User: The target is the DNA-binding transcriptional regulator ModE from Eubacteriales, possibly a single domain of it.

Target sequence: MAGKISHAFRPDIRVRLIDARPFFGPGTSALLRAIQECGSVLGACERLELSYSKGRAILHSAEQELGFPLVRRTKGGVGGGSASLTEAGVRLLDSFEQYQADVRRYAQEHFDALRTQLEHPE

Starting minibinder: ELTLTAKDSPAAEIIEEILIDLMELGVRPNVELDASDFSEEEQSKLKAFFKEQNGEFTGTYTTADGTKYDVTIIYDEKKDKLKIYIKKQ

Co-folded model of the target and the binder:
């Protein structure tokens, strides 16, 4: 009888919001949170190891589909410019994170039947 | 304060937003952006603008403390790159 390998299977759930196309998901929420935390679009991109042009595209895709801004920019000097979330951006980000957390909790609570099938191939 | 000679162009808002974002953490003298990451609408506006500019735009970025920077932007269609050069006056 061959020994069995121990496992720690668990679900990994990623939520994307769609309309005609995907416009808001884990990349979007991570970028918005990083912008709020560092006060800079470029800085948030660097923290997430994302090119500036890709990060800008993520923001514009979401804002274009929603029809309202999520990020506000302030013109400034070298090392003095800042970006922040709009009030709508904060509310949307907080709501999305809560929704995602709730979905992940549900998925975890209902995982046992699937885990049984992964661990008992016999 | 940002001053662009292209203020009357559809591309001016795109360029201004990019420069604001790039200058937030300090001067970045040479930056390349993948133009394919822009939307089709923005790419169209940029291509039209740089065709009129013979491939190169120059302008001035002035910081809040009054420091002035020369900005040169080149749209390299062969490599699909927007190249941005910033130099303190």
């Amino acid at each position: 009888m061959a020994g069995k390998i121990s496992h720690a299977f668990r679900p990994d759930i990623r939520v994307r919001l769609i309309d005609a196309r995907p416009f808001f998901g884990p990349g979007t929420s991570a970028l918005l949170r990083a912008i709020q935390e560092c006060g800079s679009v470029l800085g948030a991109c660097e923290r997430l190891e994302l090119s500036y042009s890709k990060g800008r595209a993520i923001l514009h895709s979401a804002e274009q589909e929603l029809g309202f801004p999520l990020v506000r920019r302030t013109k400034g000097g070298v090392g003095g410019g800042s970006a922040s979330l709009t009030e709508a951006g904060v509310r949307l980000l907080d709501s999305f994170e809560q929704y995602q957390a709730d979905v992940r909790r549900y998925a975890q609570e209902h995982f046992d039947a699937l885990r049984t099938q992964l661990e008992h191939p016999e | 304060e940002l001053t662009l000679t292209a203020k009357d162009s559809p591309a001016a808002e795109i360029i201004e937003e990019i420069l604001i974002d790039l200058m937030e953490l300090g001067v970045r003298p040479n930056v390349e952006l993948d133009a394919s990451d822009f939307s089709e609408e923005e790419q169209s506006k940029l291509k039209a603008f740089f065709k009129e500019q013979n491939g190169e735009f120059t302008g001035t970025y002035t910081t809040a403390d009054g420091t002035k920077y020369d900005v040169t932007i080149i749209y390299d269609e062969k490599k699909d790159k927007l190249k941005i050069y910033i130099k303190k006056q």

Expert: Every structure and effect described here is computed by structure prediction, not measured.

User: What happens if the binder's first helix takes two swaps, Ile18 to Phe and Asp21 to Glu?

Expert: The design ranks far worse and cannot be placed reliably. Ile18 originally rests against the target's Tyr52 and Arg56, while Asp21 hydrogen-bonds to that tyrosine and forms a salt bridge with target Arg73. Larger side chains may crowd this patch, though either swap could be responsible.

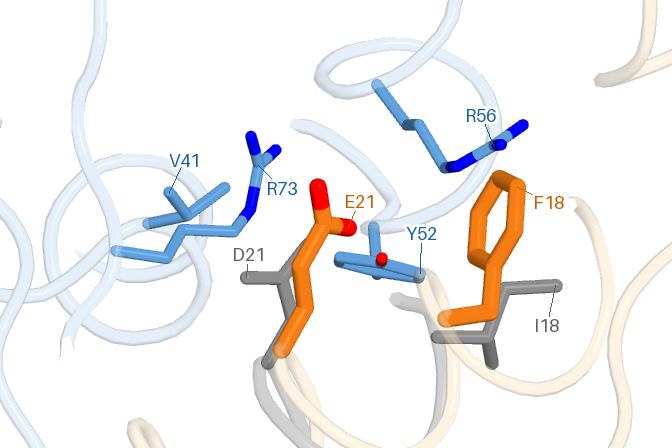
Ile18 to Phe and Asp21 to Glu, overlaid on the earlier pose, with old side chains gray, new ones orange and target Val41, Tyr52, Arg56 and Arg73 blue. The close-ups each come from a single predicted structure, whose polar contacts are dashed; the discussion ignores those that don't recur across predictions.

User: How about Ile14 to Phe in that helix, with Arg28 to Ser in the following loop?

Expert: A much weaker binder is expected. Phe14 gains contact with target Arg56, but Ser28 gives up the arginine's salt bridge to target Glu46 and its contact with target Leu42. Losing that charge pair may matter, although neither swap is isolated.

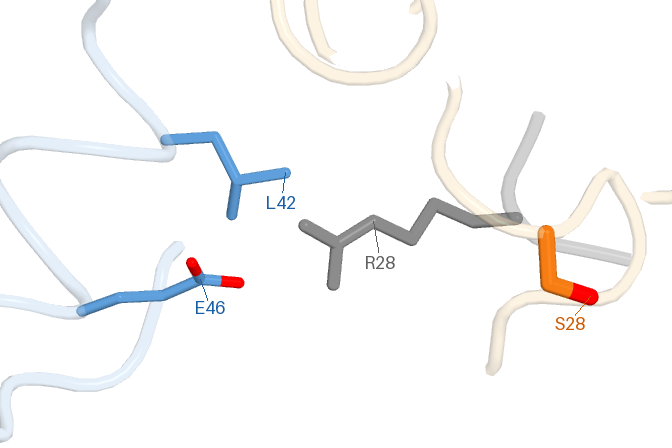
Arg28 to Ser, with target Leu42 and Glu46.

User: And Thr63 to Leu, in the binder's third strand?

Expert: It ranks about the same. Threonine grazes the target's Gly76 and Val78, and leucine only the glycine, so the extra hydrophobic surface seems to find little use.

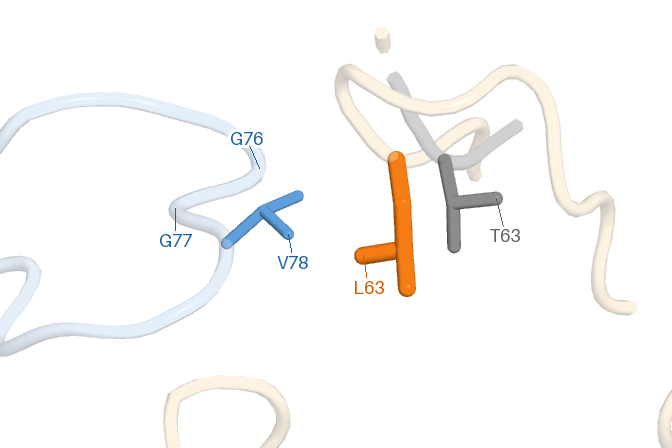
Thr63 to Leu, with target Gly76, Gly77 and Val78.

User: What does Ile20 to Val do in the first helix?

Expert: The ranking is essentially unchanged. Both branched side chains lie against target Lys75, so the smaller apparently suffices. Binder Glu24 gains a backbone hydrogen bond to target Gly80, but the starting design remains the running best.

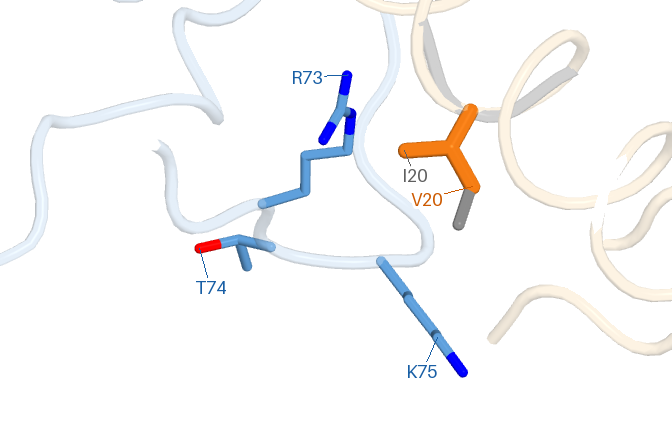
Ile20 to Val, with target Arg73, Thr74 and Lys75.

User: What about Ile14 to Leu alone?

Expert: That ranks worse. Either residue only brushes target Arg56, but binder Ile18 loses its contact with that arginine. The effect may be indirect, through how the helix sits.

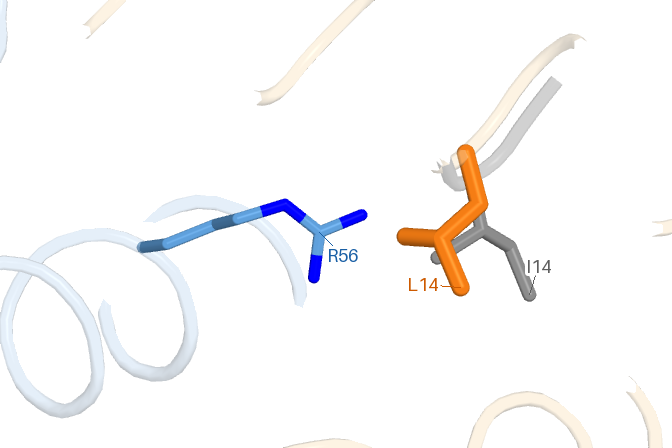
Ile14 to Leu, with target Arg56.

User: Suppose the next step combines Glu17 to Trp and Ile18 to Phe in the same helix.

Expert: The pair ranks far worse, with no dependable binding arrangement. Glu17 forms salt bridges with the target's Arg56 and Arg73 and a hydrogen bond with its His60, and tryptophan cannot supply that charge. Phe18 again accompanies a large drop, but is never tested alone.

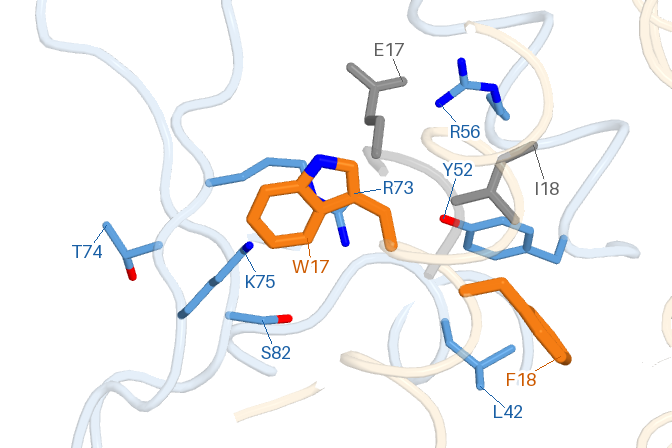
Glu17 to Trp and Ile18 to Phe, with target residues including Tyr52, Arg56 and Arg73.

User: And Leu22 to Phe in the first helix, plus Phe38 to Arg in a loop?

Expert: This is expected to be a far weaker binder, and its placement is uncertain. In the running best, Leu22 meets target Tyr52 and Phe38 skims target Arg56. Crowding at the tyrosine or repulsion between arginines could each contribute.

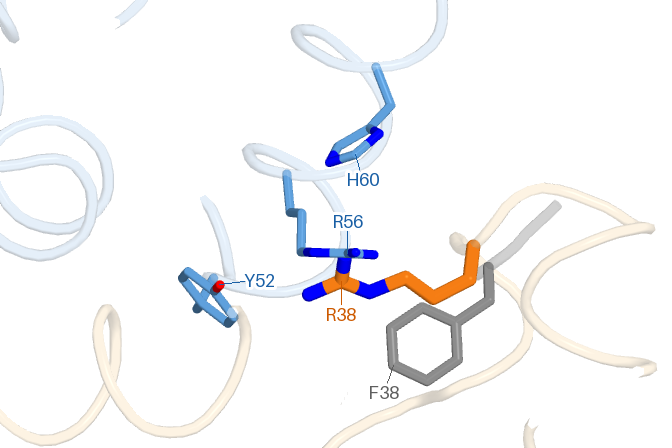
Phe38 to Arg, overlaid on the earlier pose, with target Tyr52, Arg56 and His60.

User: What if the only swap is Asp21 to Leu?

Expert: It ranks far worse, and the prediction settles on no convincing pose. Leucine is close to aspartate in size but can neither hydrogen-bond to target Tyr52 nor pair with target Arg73. Together with the Glu21 variant, this suggests that charge matters here, and possibly length.

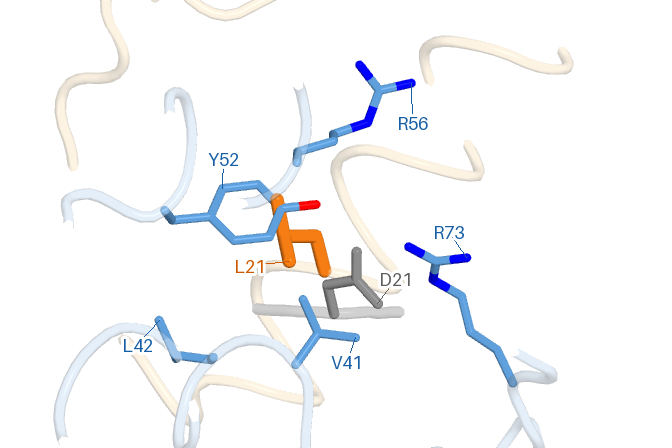
Asp21 to Leu, overlaid on the earlier pose, with target Val41, Leu42, Tyr52, Arg56 and Arg73.

User: How does Leu33 to Asn fare, in the second strand?

Expert: Far worse in the ranking, with no trustworthy placement. Leu33 sits against the ring of target Tyr52. A polar amide probably covers that ring poorly, and might also unsettle the binder's fold.

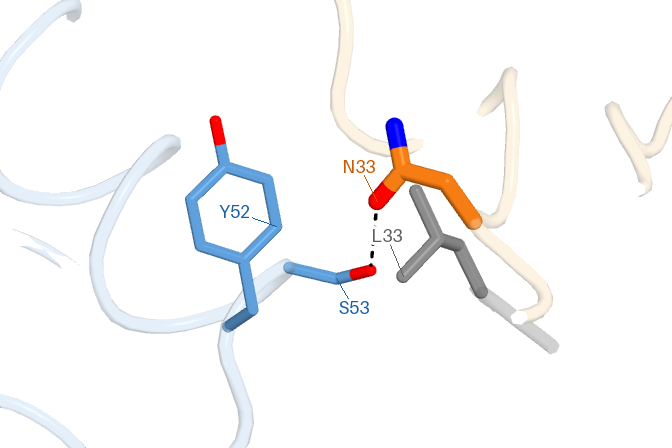
Leu33 to Asn, with target Tyr52 and Ser53.

User: And Glu42 to Asn, in the second helix?

Expert: The expectation is a much weaker binder, again with an unresolved pose. The binder's Glu42 forms a salt bridge with target Arg56. Asparagine is shorter and neutral, so losing that bridge is a likely cause.

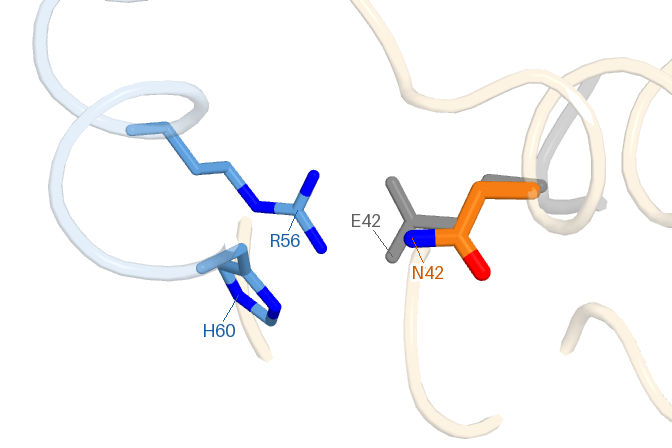
Glu42 to Asn, overlaid on the earlier pose, with target Arg56 and His60.

User: What about Glu17 to Asp?

Expert: It ranks worse. Aspartate keeps the salt bridge to target Arg73 but loses the links to target Arg56 and His60, and new contacts elsewhere do not compensate. Glutamate's length seems necessary to span both arginines.

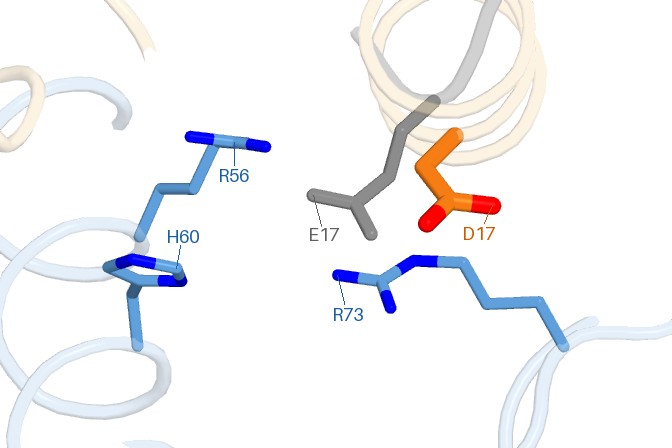
Glu17 to Asp, with target Arg56, His60 and Arg73.

User: Next, Glu24 to Gly in the first helix, with Ser39 to Pro in a loop?

Expert: This ranks better, and both swaps enter the running best. Glu24's hydrogen bonds to target Ser40 and the Val41 backbone disappear, leaving glycine lightly touching Ser40 and the target's Gly79 to Ser82 stretch. Where Ser39 has no lasting contact, proline nestles against target Ala57 and His60. Room for the glycine-rich loop and added nonpolar contact could both help, but their shares are unknown.

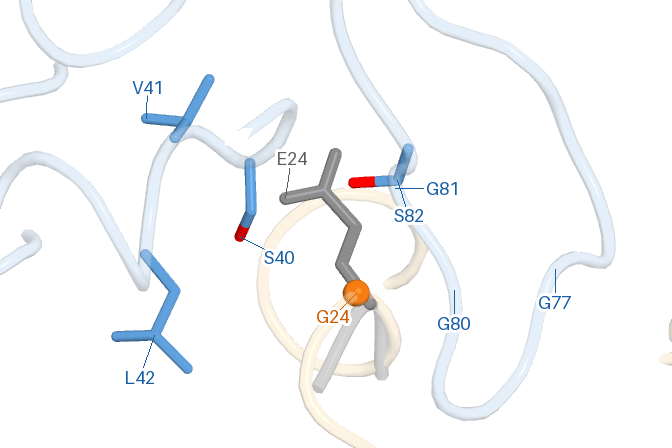
Glu24 to Gly, with target residues including Ser40, Val41, Gly80 and Ser82.

User: On that design, what does Glu41 to Asp do in the second helix?

Expert: A stronger binder is expected, so it becomes the running best. Glutamate only grazes the target's His60 and Gln64, whereas aspartate hydrogen-bonds to His60. The shorter chain probably positions its carboxylate better.

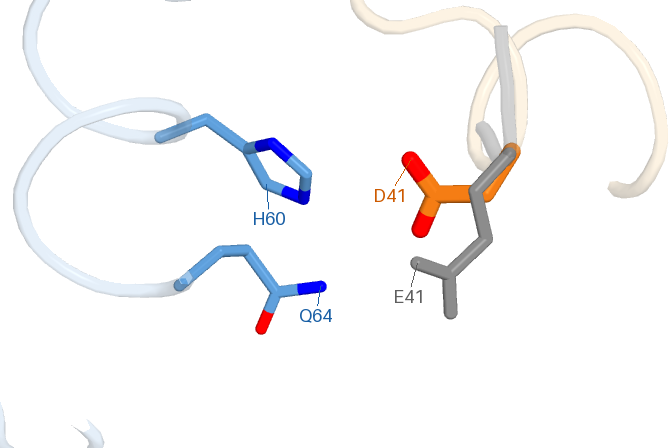
Glu41 to Asp, with target His60 and Gln64.

User: Then Leu25 to Val, in the first helix?

Expert: It ranks better and carries forward. Leucine leans on target Ser40, while valine meets the more hydrophobic target Leu42. Binder Met23 now contacts target Val78, and binder Met23 and Gly24 form backbone hydrogen bonds with target Gly79 and Gly80, respectively. The smaller side chain may let helix and loop settle together.

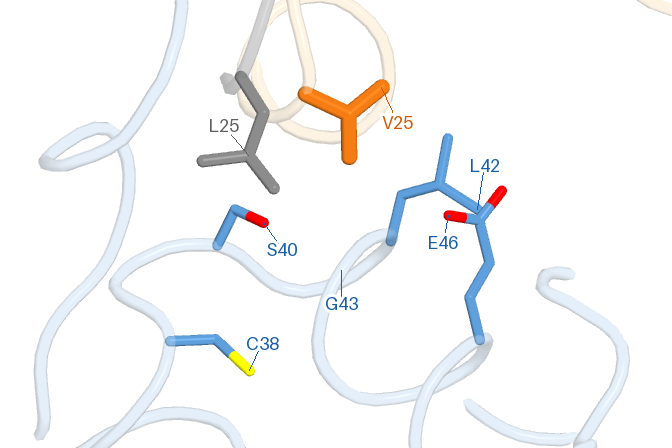
Leu25 to Val, with target residues including Ser40, Leu42 and Glu46.

User: How about Glu17 to Ala, with Tyr61 to Phe in the third strand?

Expert: The result ranks worse than the running best. Ala17 still touches target Arg73 but forms no salt bridges. Phe61 lacks the hydroxyl that bonds to the backbone of target Gly76 and Gly77, and the loop contacts of binder Met23 and Gly24 also vanish. Either swap could account for the drop.

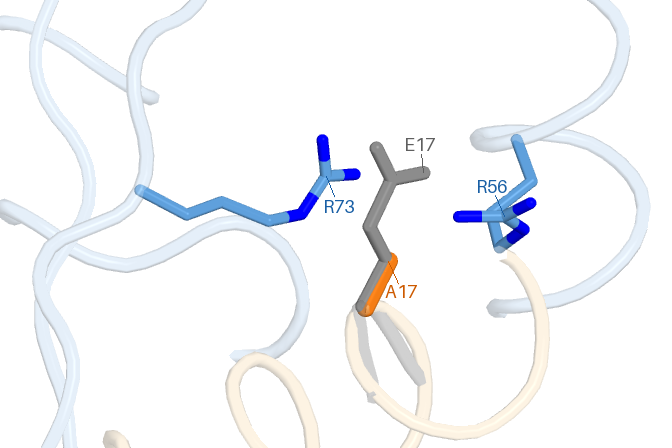
Glu17 to Ala, with target Arg56 and Arg73.

User: And Glu1 to Ile, at the start of the first strand?

Expert: It ranks about level and is not kept. Neither residue makes lasting contact with the target. Binder Met23 loses its contact with target Val78, at no evident cost.

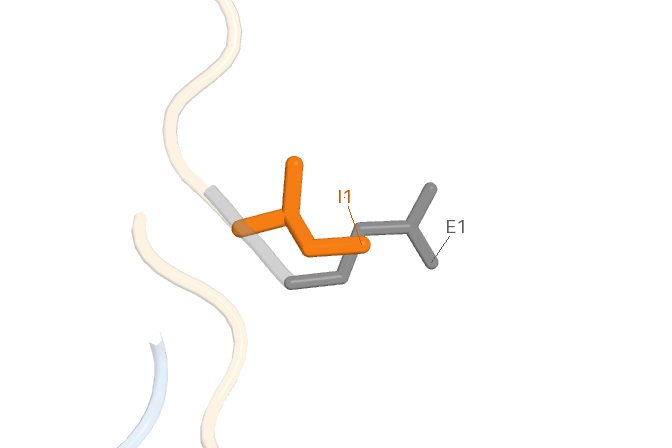
Glu1 to Ile, with no target residue near enough to draw.

User: What about Leu22 to Trp with Glu42 to Gln?

Expert: They rank far worse. Leu22 now only brushes target Leu42, while tryptophan presses against both that leucine and target Tyr52. Gln42 hydrogen-bonds to target Arg56 and His60 but forfeits the salt bridge. As with Asn42, lost charge is a plausible cause, though tryptophan's bulk may contribute.

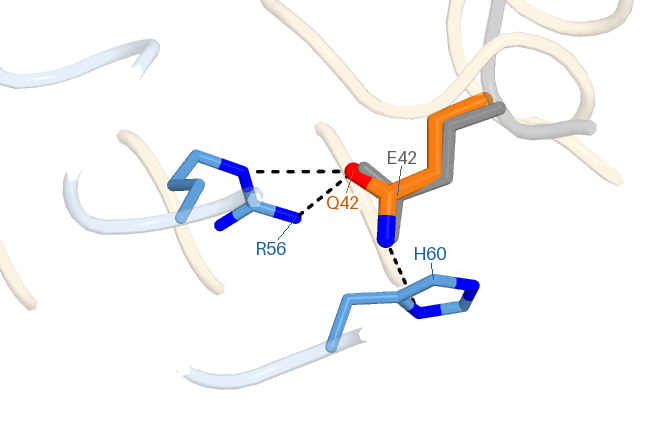
Glu42 to Gln, with target Arg56 and His60.

User: And Leu22 to Gln with Phe38 to Ile?

Expert: This is expected to be a weaker binder. Gln22 stays marginal, skimming target Leu42 and Tyr52. Ile38 loses phenylalanine's contact with target Ser53 and just reaches target Arg56. Binder Asp34's backbone bond to Ser53 goes too, as does binder Asp21's salt bridge to Arg56. The binder's loop may shift, but the swaps cannot be separated.

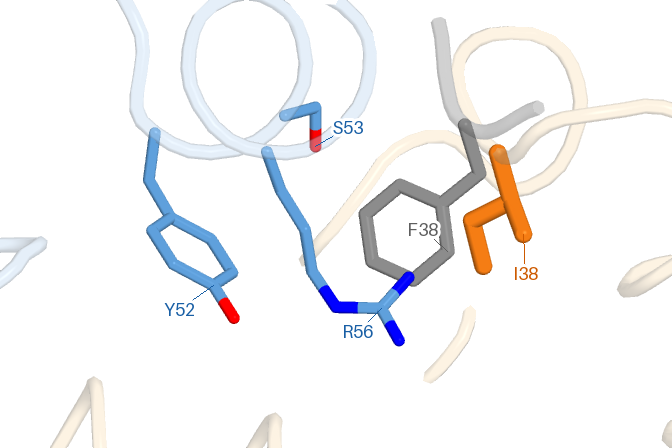
Phe38 to Ile, with target Tyr52, Ser53 and Arg56.

User: Which design is best overall, and what does this target want?

Expert: The best carries Glu24 to Gly, Leu25 to Val, Ser39 to Pro and Glu41 to Asp. It ranks far better than the start, with a confidently predicted interface.

Final sequence: ELTLTAKDSPAAEIIEEILIDLMGVGVRPNVELDASDFPEDEQSKLKAFFKEQNGEFTGTYTTADGTKYDVTIIYDEKKDKLKIYIKKQ

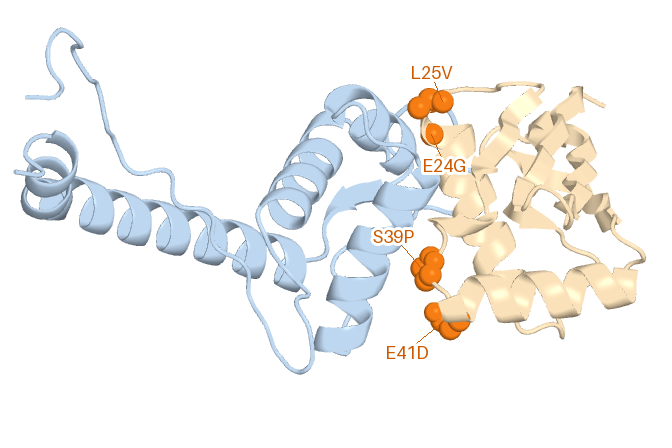
The final complex, with the target pale blue, the binder pale orange and changed side chains as orange spheres.

The predictions favor acids facing the target's Arg56 and Arg73, specifically binder Glu17, Asp21 and Glu42, with binder Asp41 toward target His60. They favor hydrophobic cover for target Tyr52, supplied by binder Leu33 and Ile18, and a compact Val25 against target Leu42.

With support only from paired swaps, they also favor binder Gly24 and Tyr61 beside the target's glycine-rich loop, Arg28 opposite target Glu46, and Phe38 and Pro39 along the target's Ser53 to His60 stretch.

The predictions argue against neutralizing the binder's arginine-facing acids, shortening Glu17, making Leu33 polar or turning Ile14 into leucine. Aromatics at binder positions 14, 18 and 22 also look unfavorable, though each appears only alongside another swap.